Side-chain requirements of a nanobody directed at an XRE-family helix-turn-helix domain

The target was the XRE-family helix-turn-helix domain of a DNA-binding transcriptional regulator from Tissierellia: MEKIKLGQTIKKYRIKKGITIRELSQTTSISTGFIGDIEANRSRPSYENLVKLVQALDIPIEDIFTTNK

The starting binder was a nanobody of 123 residues: EVQLVESGGGVVQPGRSLRLSCAASGFTISDDAMHWVRQAPGKGLEWIGNIDDGGNTHYNPSLKSLVTISRDDSTNTLYLQMNSLRAEDTAIYYCARLAPSPDPSDGSYELSWGKGTLVTVSS

A model of the two together, with the target as the first chain:
Amino acid sequence: MEKIKLGQTIKKYRIKKGITIRELSQTTSISTGFIGDIEANRSRPSYENLVKLVQALDIPIEDIFTTNK
Amino acid sequence: EVQLVESGGGVVQPGRSLRLSCAASGFTISDDAMHWVRQAPGKGLEWIGNIDDGGNTHYNPSLKSLVTISRDDSTNTLYLQMNSLRAEDTAIYYCARLAPSPDPSDGSYELSWGKGTLVTVSS
Repeated sequence: MEKIKLGQTIKKYRIKKGITIRELSQTTSISTGFIGDIEANRSRPSYENLVKLVQALDIPIEDIFTTNK
Repeated sequence: EVQLVESGGGVVQPGRSLRLSCAASGFTISDDAMHWVRQAPGKGLEWIGNIDDGGNTHYNPSLKSLVTISRDDSTNTLYLQMNSLRAEDTAIYYCARLAPSPDPSDGSYELSWGKGTLVTVSS
């Protein structure tokens, strides 16, 4: 079993896509405050919200399964 | 203790179908997202798809027409059905559990892997 943190990956792909937290919030219906908390690893999204973030940001799913890199 | 044990791999001819199983223990598989991931020789990981806690399935678009993920809650078992197998489907196939960490002090997930089952597609 591994512990993984997704915040840096989510932020990386948001910045790469060139969108703001507010724009991501509108696409996913996740509050801007919660997105900020997720990106800072202060909170973890539910699996449903994780799927929304991955789809909105075109995150390669394989990156979710790699830890620390 | 969480354990995942894959089975059903082996040598199969191209064009055949194969169903892989993943027996889960230490948790209820309908409570968490369950994933299938594969790794071909010399390649990185490739996500195949998942089934979430609501029973909704999601697939890698490149594999969507060839695979079906299901689970049997009464036996706590995850399945991967693969059809029209090709040589490039030769890989070690893993099941994985991705669940929120119970630790409230950080925003982490717990990721558990099976040991994998080898599928070799050979003429």

Residues were numbered sequentially along each chain, not by an antibody scheme. Every structure and outcome described here was computed, and none was measured in a laboratory.

The site comprised the target's N-terminal strand (E2 to I4), a loop around R44, and helical residues including L6, Y47, I61, E62 and F65. The binder's CDR3 paired with the strand through backbone hydrogen bonds and reached across to the loop. Binder A33 lay against target Y47, while binder H35, V37, W47 and W113 gathered around target F65. Each candidate was made from the best design so far, called the template, and compared with it.

The first candidate carried Y109R in CDR3. The tyrosine had rested against target I4, L6, R44 and P45, with hydrogen bonds to the backbones of I4 and P45. Predicted binding went down sharply, and the binder could not be placed reliably. A positive charge was presumably ill suited to a partly hydrophobic surface beside a target arginine.

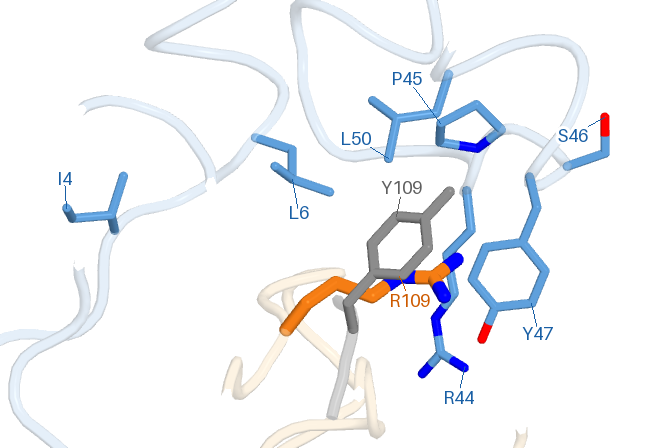
Y109R is shown with the old side chain in gray, the new one in orange, and target residues including I4, L6, R44 and P45 in blue. Throughout, dashed lines are the polar contacts of just the one model drawn; the text counts only contacts that most of the models share.

Y109W replaced the same tyrosine, lying between the target's strand and loop, with a larger ring. The variant's predicted affinity was roughly maintained, and the template was kept. Tryptophan preserved the packing and the bond to target I4 and reached Y47 and L50, but lacked the bond to P45. Broader aromatic contact may have offset that loss.

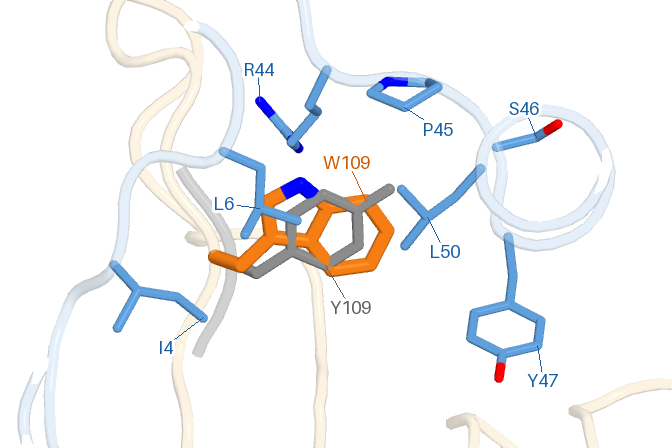
Y109W is shown among target I4, L6, R44, P45, Y47 and L50.

D52M/S101D/L111D altered CDR2 and CDR3. D52 had made no lasting contact, the backbone of S101 had bonded to target R44, and L111 had paired with target E2 while touching I4 and F65. This binder was predicted to engage the target far less tightly than the template did. No dependable pose emerged. A carboxylate against target I4 and F65 was a plausible cause, although the edits were not separated.

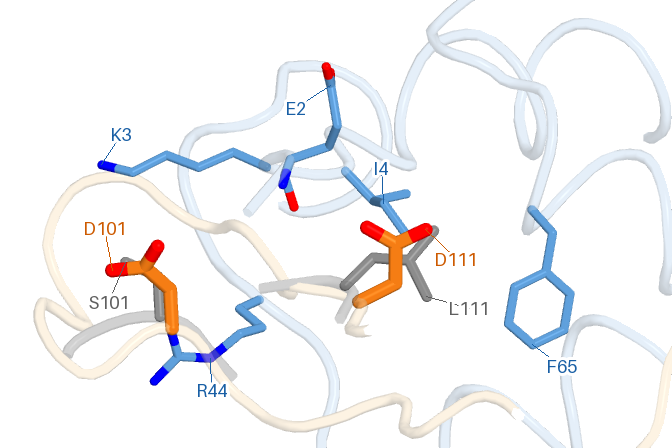
L111D and S101D are shown with target E2, K3, I4, R44 and F65.

S108D changed a CDR3 serine that had leaned on target K5. Modelled binding improved, and this candidate became the template. D108 formed hydrogen bonds with target I4, L6 and R44 and lay against the latter two, while binder E110 gained a salt bridge to target K3. An acidic residue probably suited this lysine- and arginine-rich region.

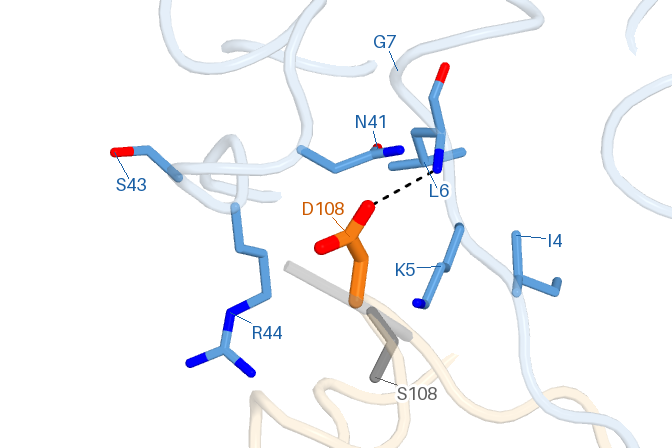
S108D is shown with target I4, K5, L6 and R44.

S101G removed the side chain of the CDR3 serine whose backbone bonded to target R44. The prediction was for looser binding than the template's. Glycine only grazed R44, and binder D108 lost its bonds to target I4 and L6, although binder D106 gained a salt bridge to R44. Added flexibility may have let this version of the loop rearrange.

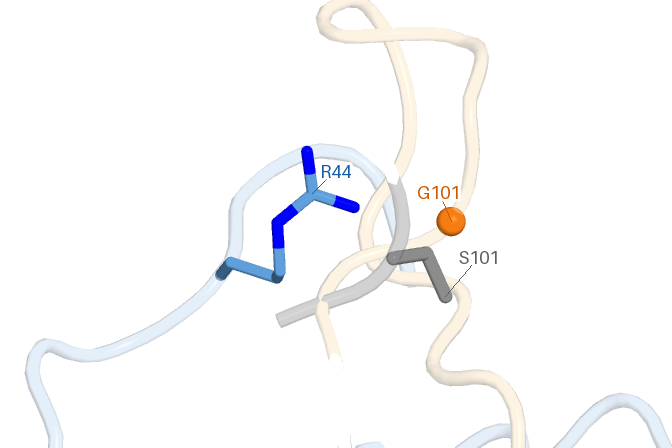
S101G is shown beside target R44.

L98F enlarged a residue near the base of CDR3 that, in the template, touched target Y47. The binder was predicted to hold more tightly, and the edit was carried forward. Phenylalanine retained Y47 and extended to target L50, I64 and F65, though binder P100 left R44. The ring apparently filled the hydrophobic space between the target's helices better than leucine had.

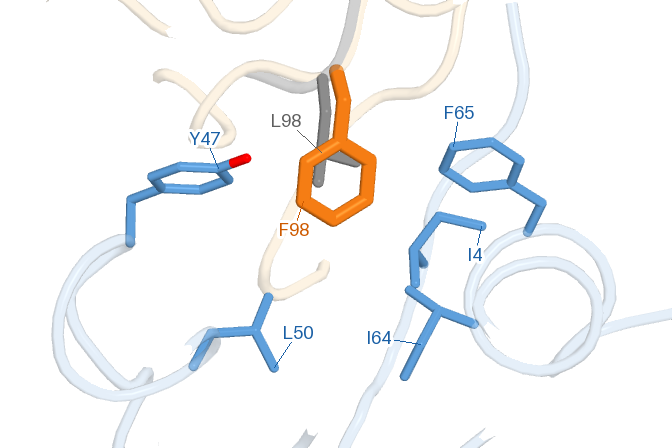
L98F is shown with target I4, Y47, L50, I64 and F65.

G107Y placed a large ring at a CDR3 glycine that had only brushed target I4 and K5. Predicted binding fell steeply. Tyrosine lay along target N41 to R44, but binder F98 lost target F65, and binder D108 lost its bonds to target I4 and L6. Accommodating the ring seemed to cost the rest of the loop more than the new contacts repaid.

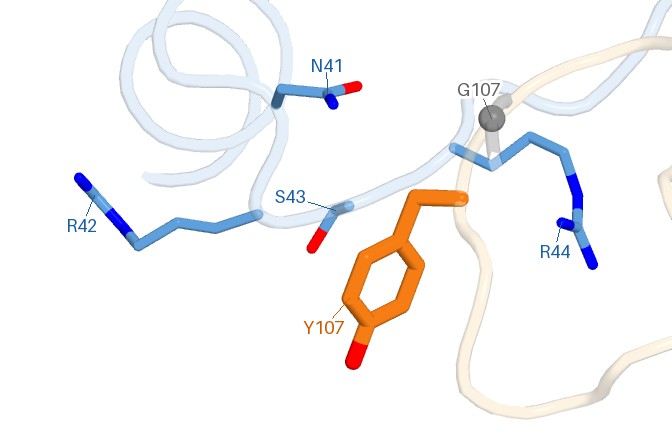
G107Y is shown with target N41 to R44, the old binder laid onto the new pose.

H58Y/Y109W/E110F combined an edit in CDR2 with two in CDR3. H58 had no regular partner, Y109 had linked the target's strand to the stretch from R44 to Y47, and E110 had touched target M1 and formed a salt bridge with K3. The variant's computed affinity decreased greatly, and its placement was uncertain. Because Y109W had been tolerated on an earlier template, the removal of the salt bridge was a reasonable but unproven suspect.

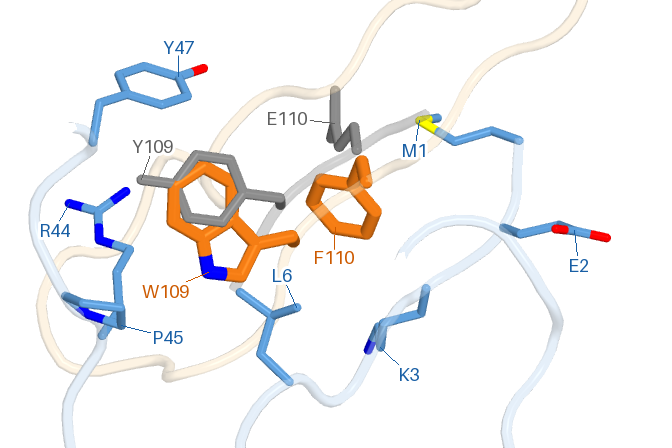
Y109W and E110F are shown with target M1, K3, L6, R44 and Y47.

F98M/G107A/D108G altered the ring lodged against the target's helices, the glycine near its strand, and the aspartate bonded to target I4, L6 and R44. This binder was expected to engage much less tightly than the template did. The pose shifted, with M98 retaining only target Y47, A107 touching target S43, and G108 keeping only a backbone bond to target R44. Removing two previously helpful side chains probably contributed, in unknown shares.

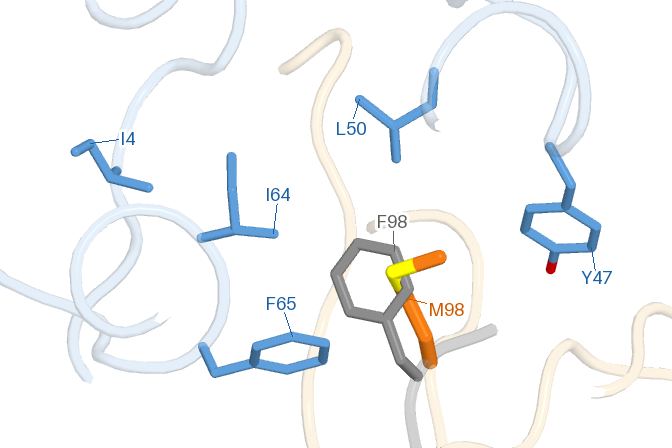
F98M is shown with target I4, Y47, L50, I64 and F65.

N56T/S101G/G107P changed a CDR2 asparagine without a stable contact, the serine bonded to target R44, and the glycine that skimmed target I4 and K5. Modelled binding improved, and all three edits entered the template. T56 still had no steady partner, G101 kept the backbone bond to target R44, and P107 settled against target N41 and S43. Binder P100 and D103 also engaged R44, while binder D108 exchanged its bonds to target I4 and L6 for a salt bridge with K5. Since S101G alone had been unfavorable earlier, proline may have braced the loop in a shape that accommodated it, but no single edit could be credited.

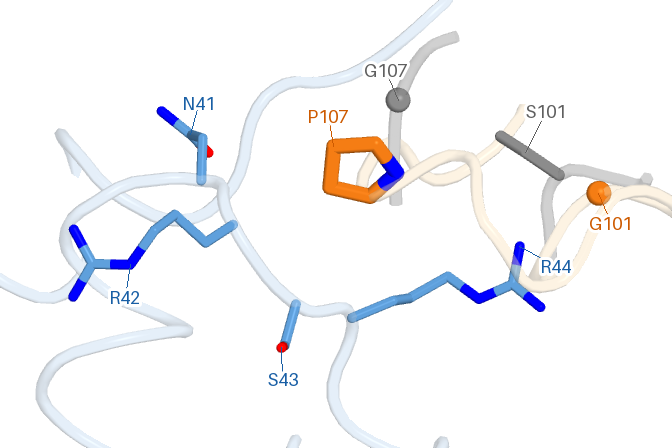
G107P and S101G are shown with target N41 to R44, the old binder laid onto the new pose.

G101F/D106Y/L111H introduced three rings into CDR3. G101 and D106 had made backbone bonds to target R44, D106 had paired with the charge of target K3, and L111 had contacted target E2, I4 and F65. The prediction was for far looser binding, with no trustworthy arrangement of the complex. Crowding, a missing salt bridge and poorer hydrophobic packing were all possible causes.

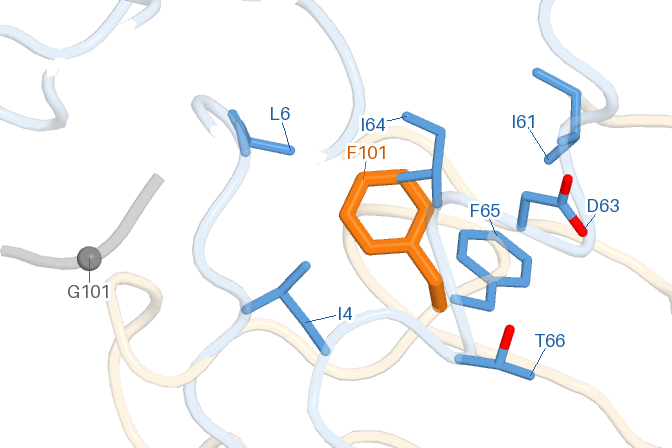
G101F is shown with target I4, L6, I61, I64 and F65, the variant laid onto the earlier design's pose.

D108S restored the original serine where aspartate had lain along target K3 to K5 and formed a salt bridge with K5. The binder was predicted to be much weaker than the template. Serine touched target K3 and made a backbone bond to R44, but the bridge to K5 was gone, as was that from binder E110 to target K3. Together with S108D, this suggested that negative charge at 108 helped to align the loop.

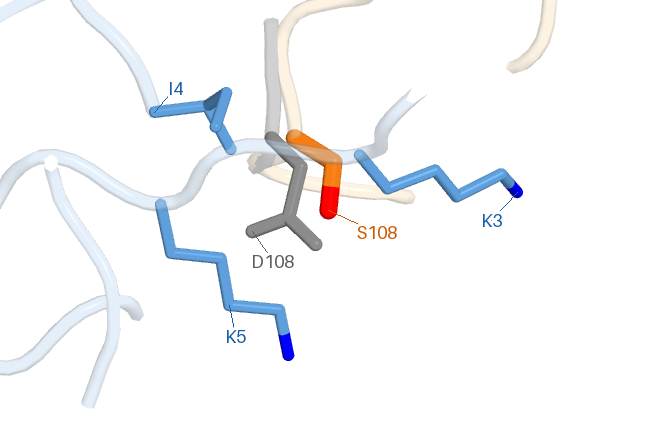
D108S is shown with target K3, I4 and K5.

D106W/P107Q/E110N replaced both CDR3 acids paired with target K3, along with the proline against target N41 and S43. Predicted binding dropped markedly, and the complex could not be modelled with confidence. Loss of charge complementarity was a likely factor, though it could not be distinguished from added bulk or the removal of proline.

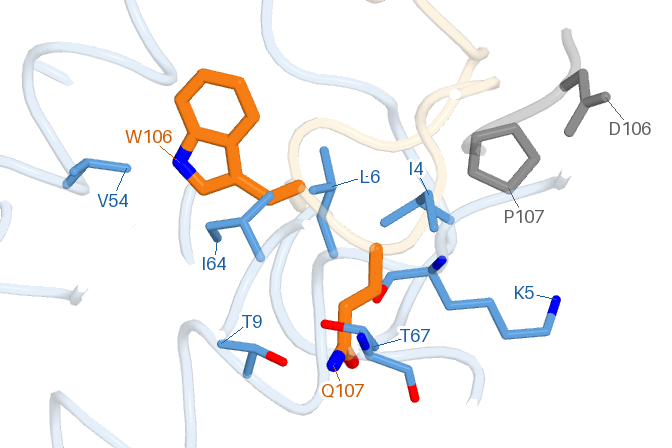
P107Q and D106W are shown with target I4, K5, L6, T9 and I64, the variant laid onto the earlier design's pose.

G101E added an acidic side chain where the glycine backbone had bonded to target R44. The variant's predicted affinity decreased greatly. Glutamate touched target K3 instead, and the bonds from binder D103 to target R44 and from binder N50 to target Y47 disappeared. The longer side chain probably displaced the loop, so a nearby arginine was not enough to make an acid useful.

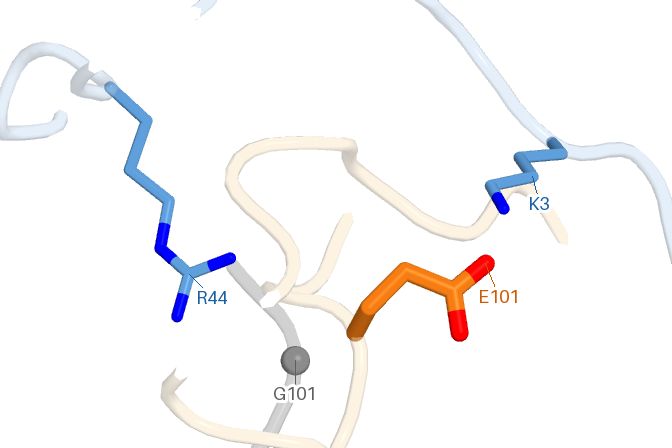
G101E is shown with target K3 and R44.

A33I enlarged the CDR1 alanine that sat against target Y47. This binder was predicted to engage far less tightly than the template did. Isoleucine still touched Y47, but binder Y109 lost its packing against target Y47 and L50 and its bond to S46. The branched side chain may have disturbed the surface that positions 33 and 109 shared.

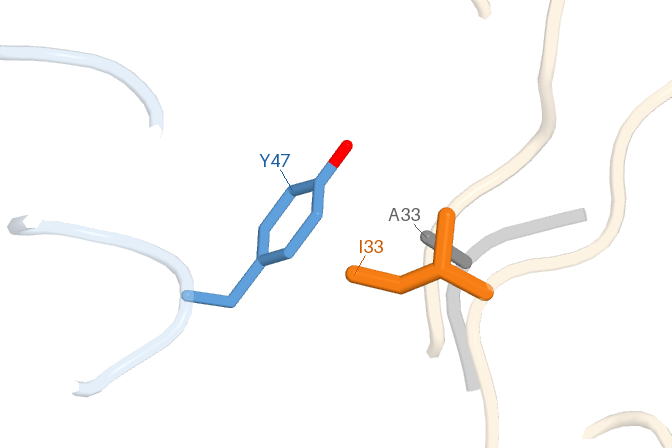
A33I is shown beside target Y47.

L111I substituted an isomer for the CDR3 leucine that paired with the backbone of target E2 and touched I4 and F65. Modelled binding deteriorated severely. Isoleucine kept the same partners, so its own contacts did not explain the result. Elsewhere, binder F98 lost target F65, D103 lost its bond to target R44, and D106 switched from target K3 to K5, hinting that the altered branching was felt along the loop.

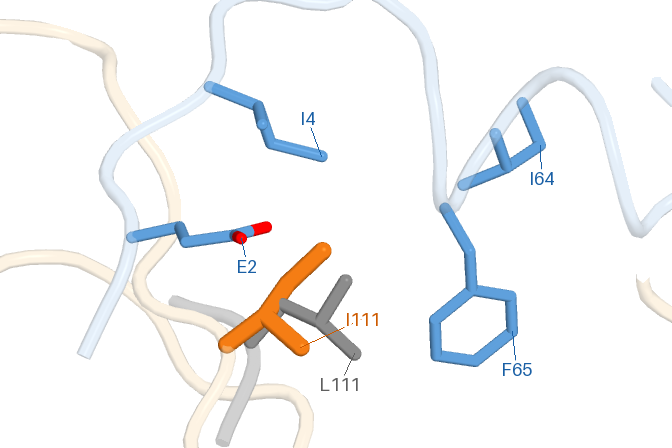
L111I is shown with target E2, I4, I64 and F65.

S112Y changed a serine at the end of CDR3 that had scarcely reached target M1. Predicted binding was about the same as the template's, and the edit was not adopted. Tyrosine did rest against M1, but contact with a probably mobile chain end seemed to add little.

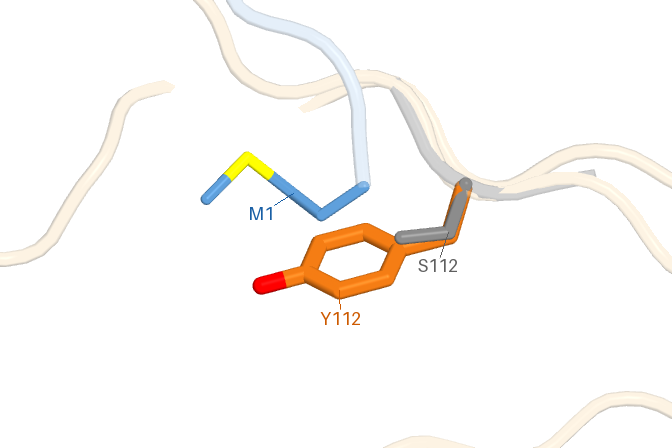
S112Y is shown beside target M1.

The best design overall carried N56T/L98F/S101G/G107P/S108D. Its interface was modelled with confidence, and it was predicted to bind far better than the starting nanobody. Its sequence was: EVQLVESGGGVVQPGRSLRLSCAASGFTISDDAMHWVRQAPGKGLEWIGNIDDGGTTHYNPSLKSLVTISRDDSTNTLYLQMNSLRAEDTAIYYCARFAPGPDPSDPDYELSWGKGTLVTVSS

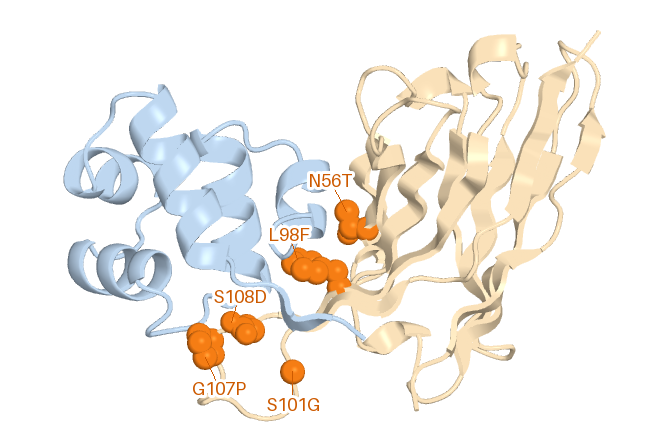
The whole final complex is shown with the target in pale blue, the binder in pale orange, and the side chains that differ from the start as orange spheres.

Taken together, the predictions favored an interface carried by CDR3, supported by binder H35, V37 and W113 on target F65 and by binder W47 on target I61 and E62. The target's hydrophobic surface was best matched by phenylalanine at binder position 98, tyrosine or tryptophan at 109, and leucine at 111. Target K3 and K5 favored acidic partners, most clearly at binder position 108 and, on the evidence of combined edits only, at 106 and 110. Against the target loop from N41 to R44, binder P107 and G101 were favored when introduced together, alongside T56. The predictions argued against charge at 109, an acid at 101, a large side chain at 107, and isoleucine at 33 or 111. They did not reward added bulk as such, since a new contact often came at the expense of existing ones.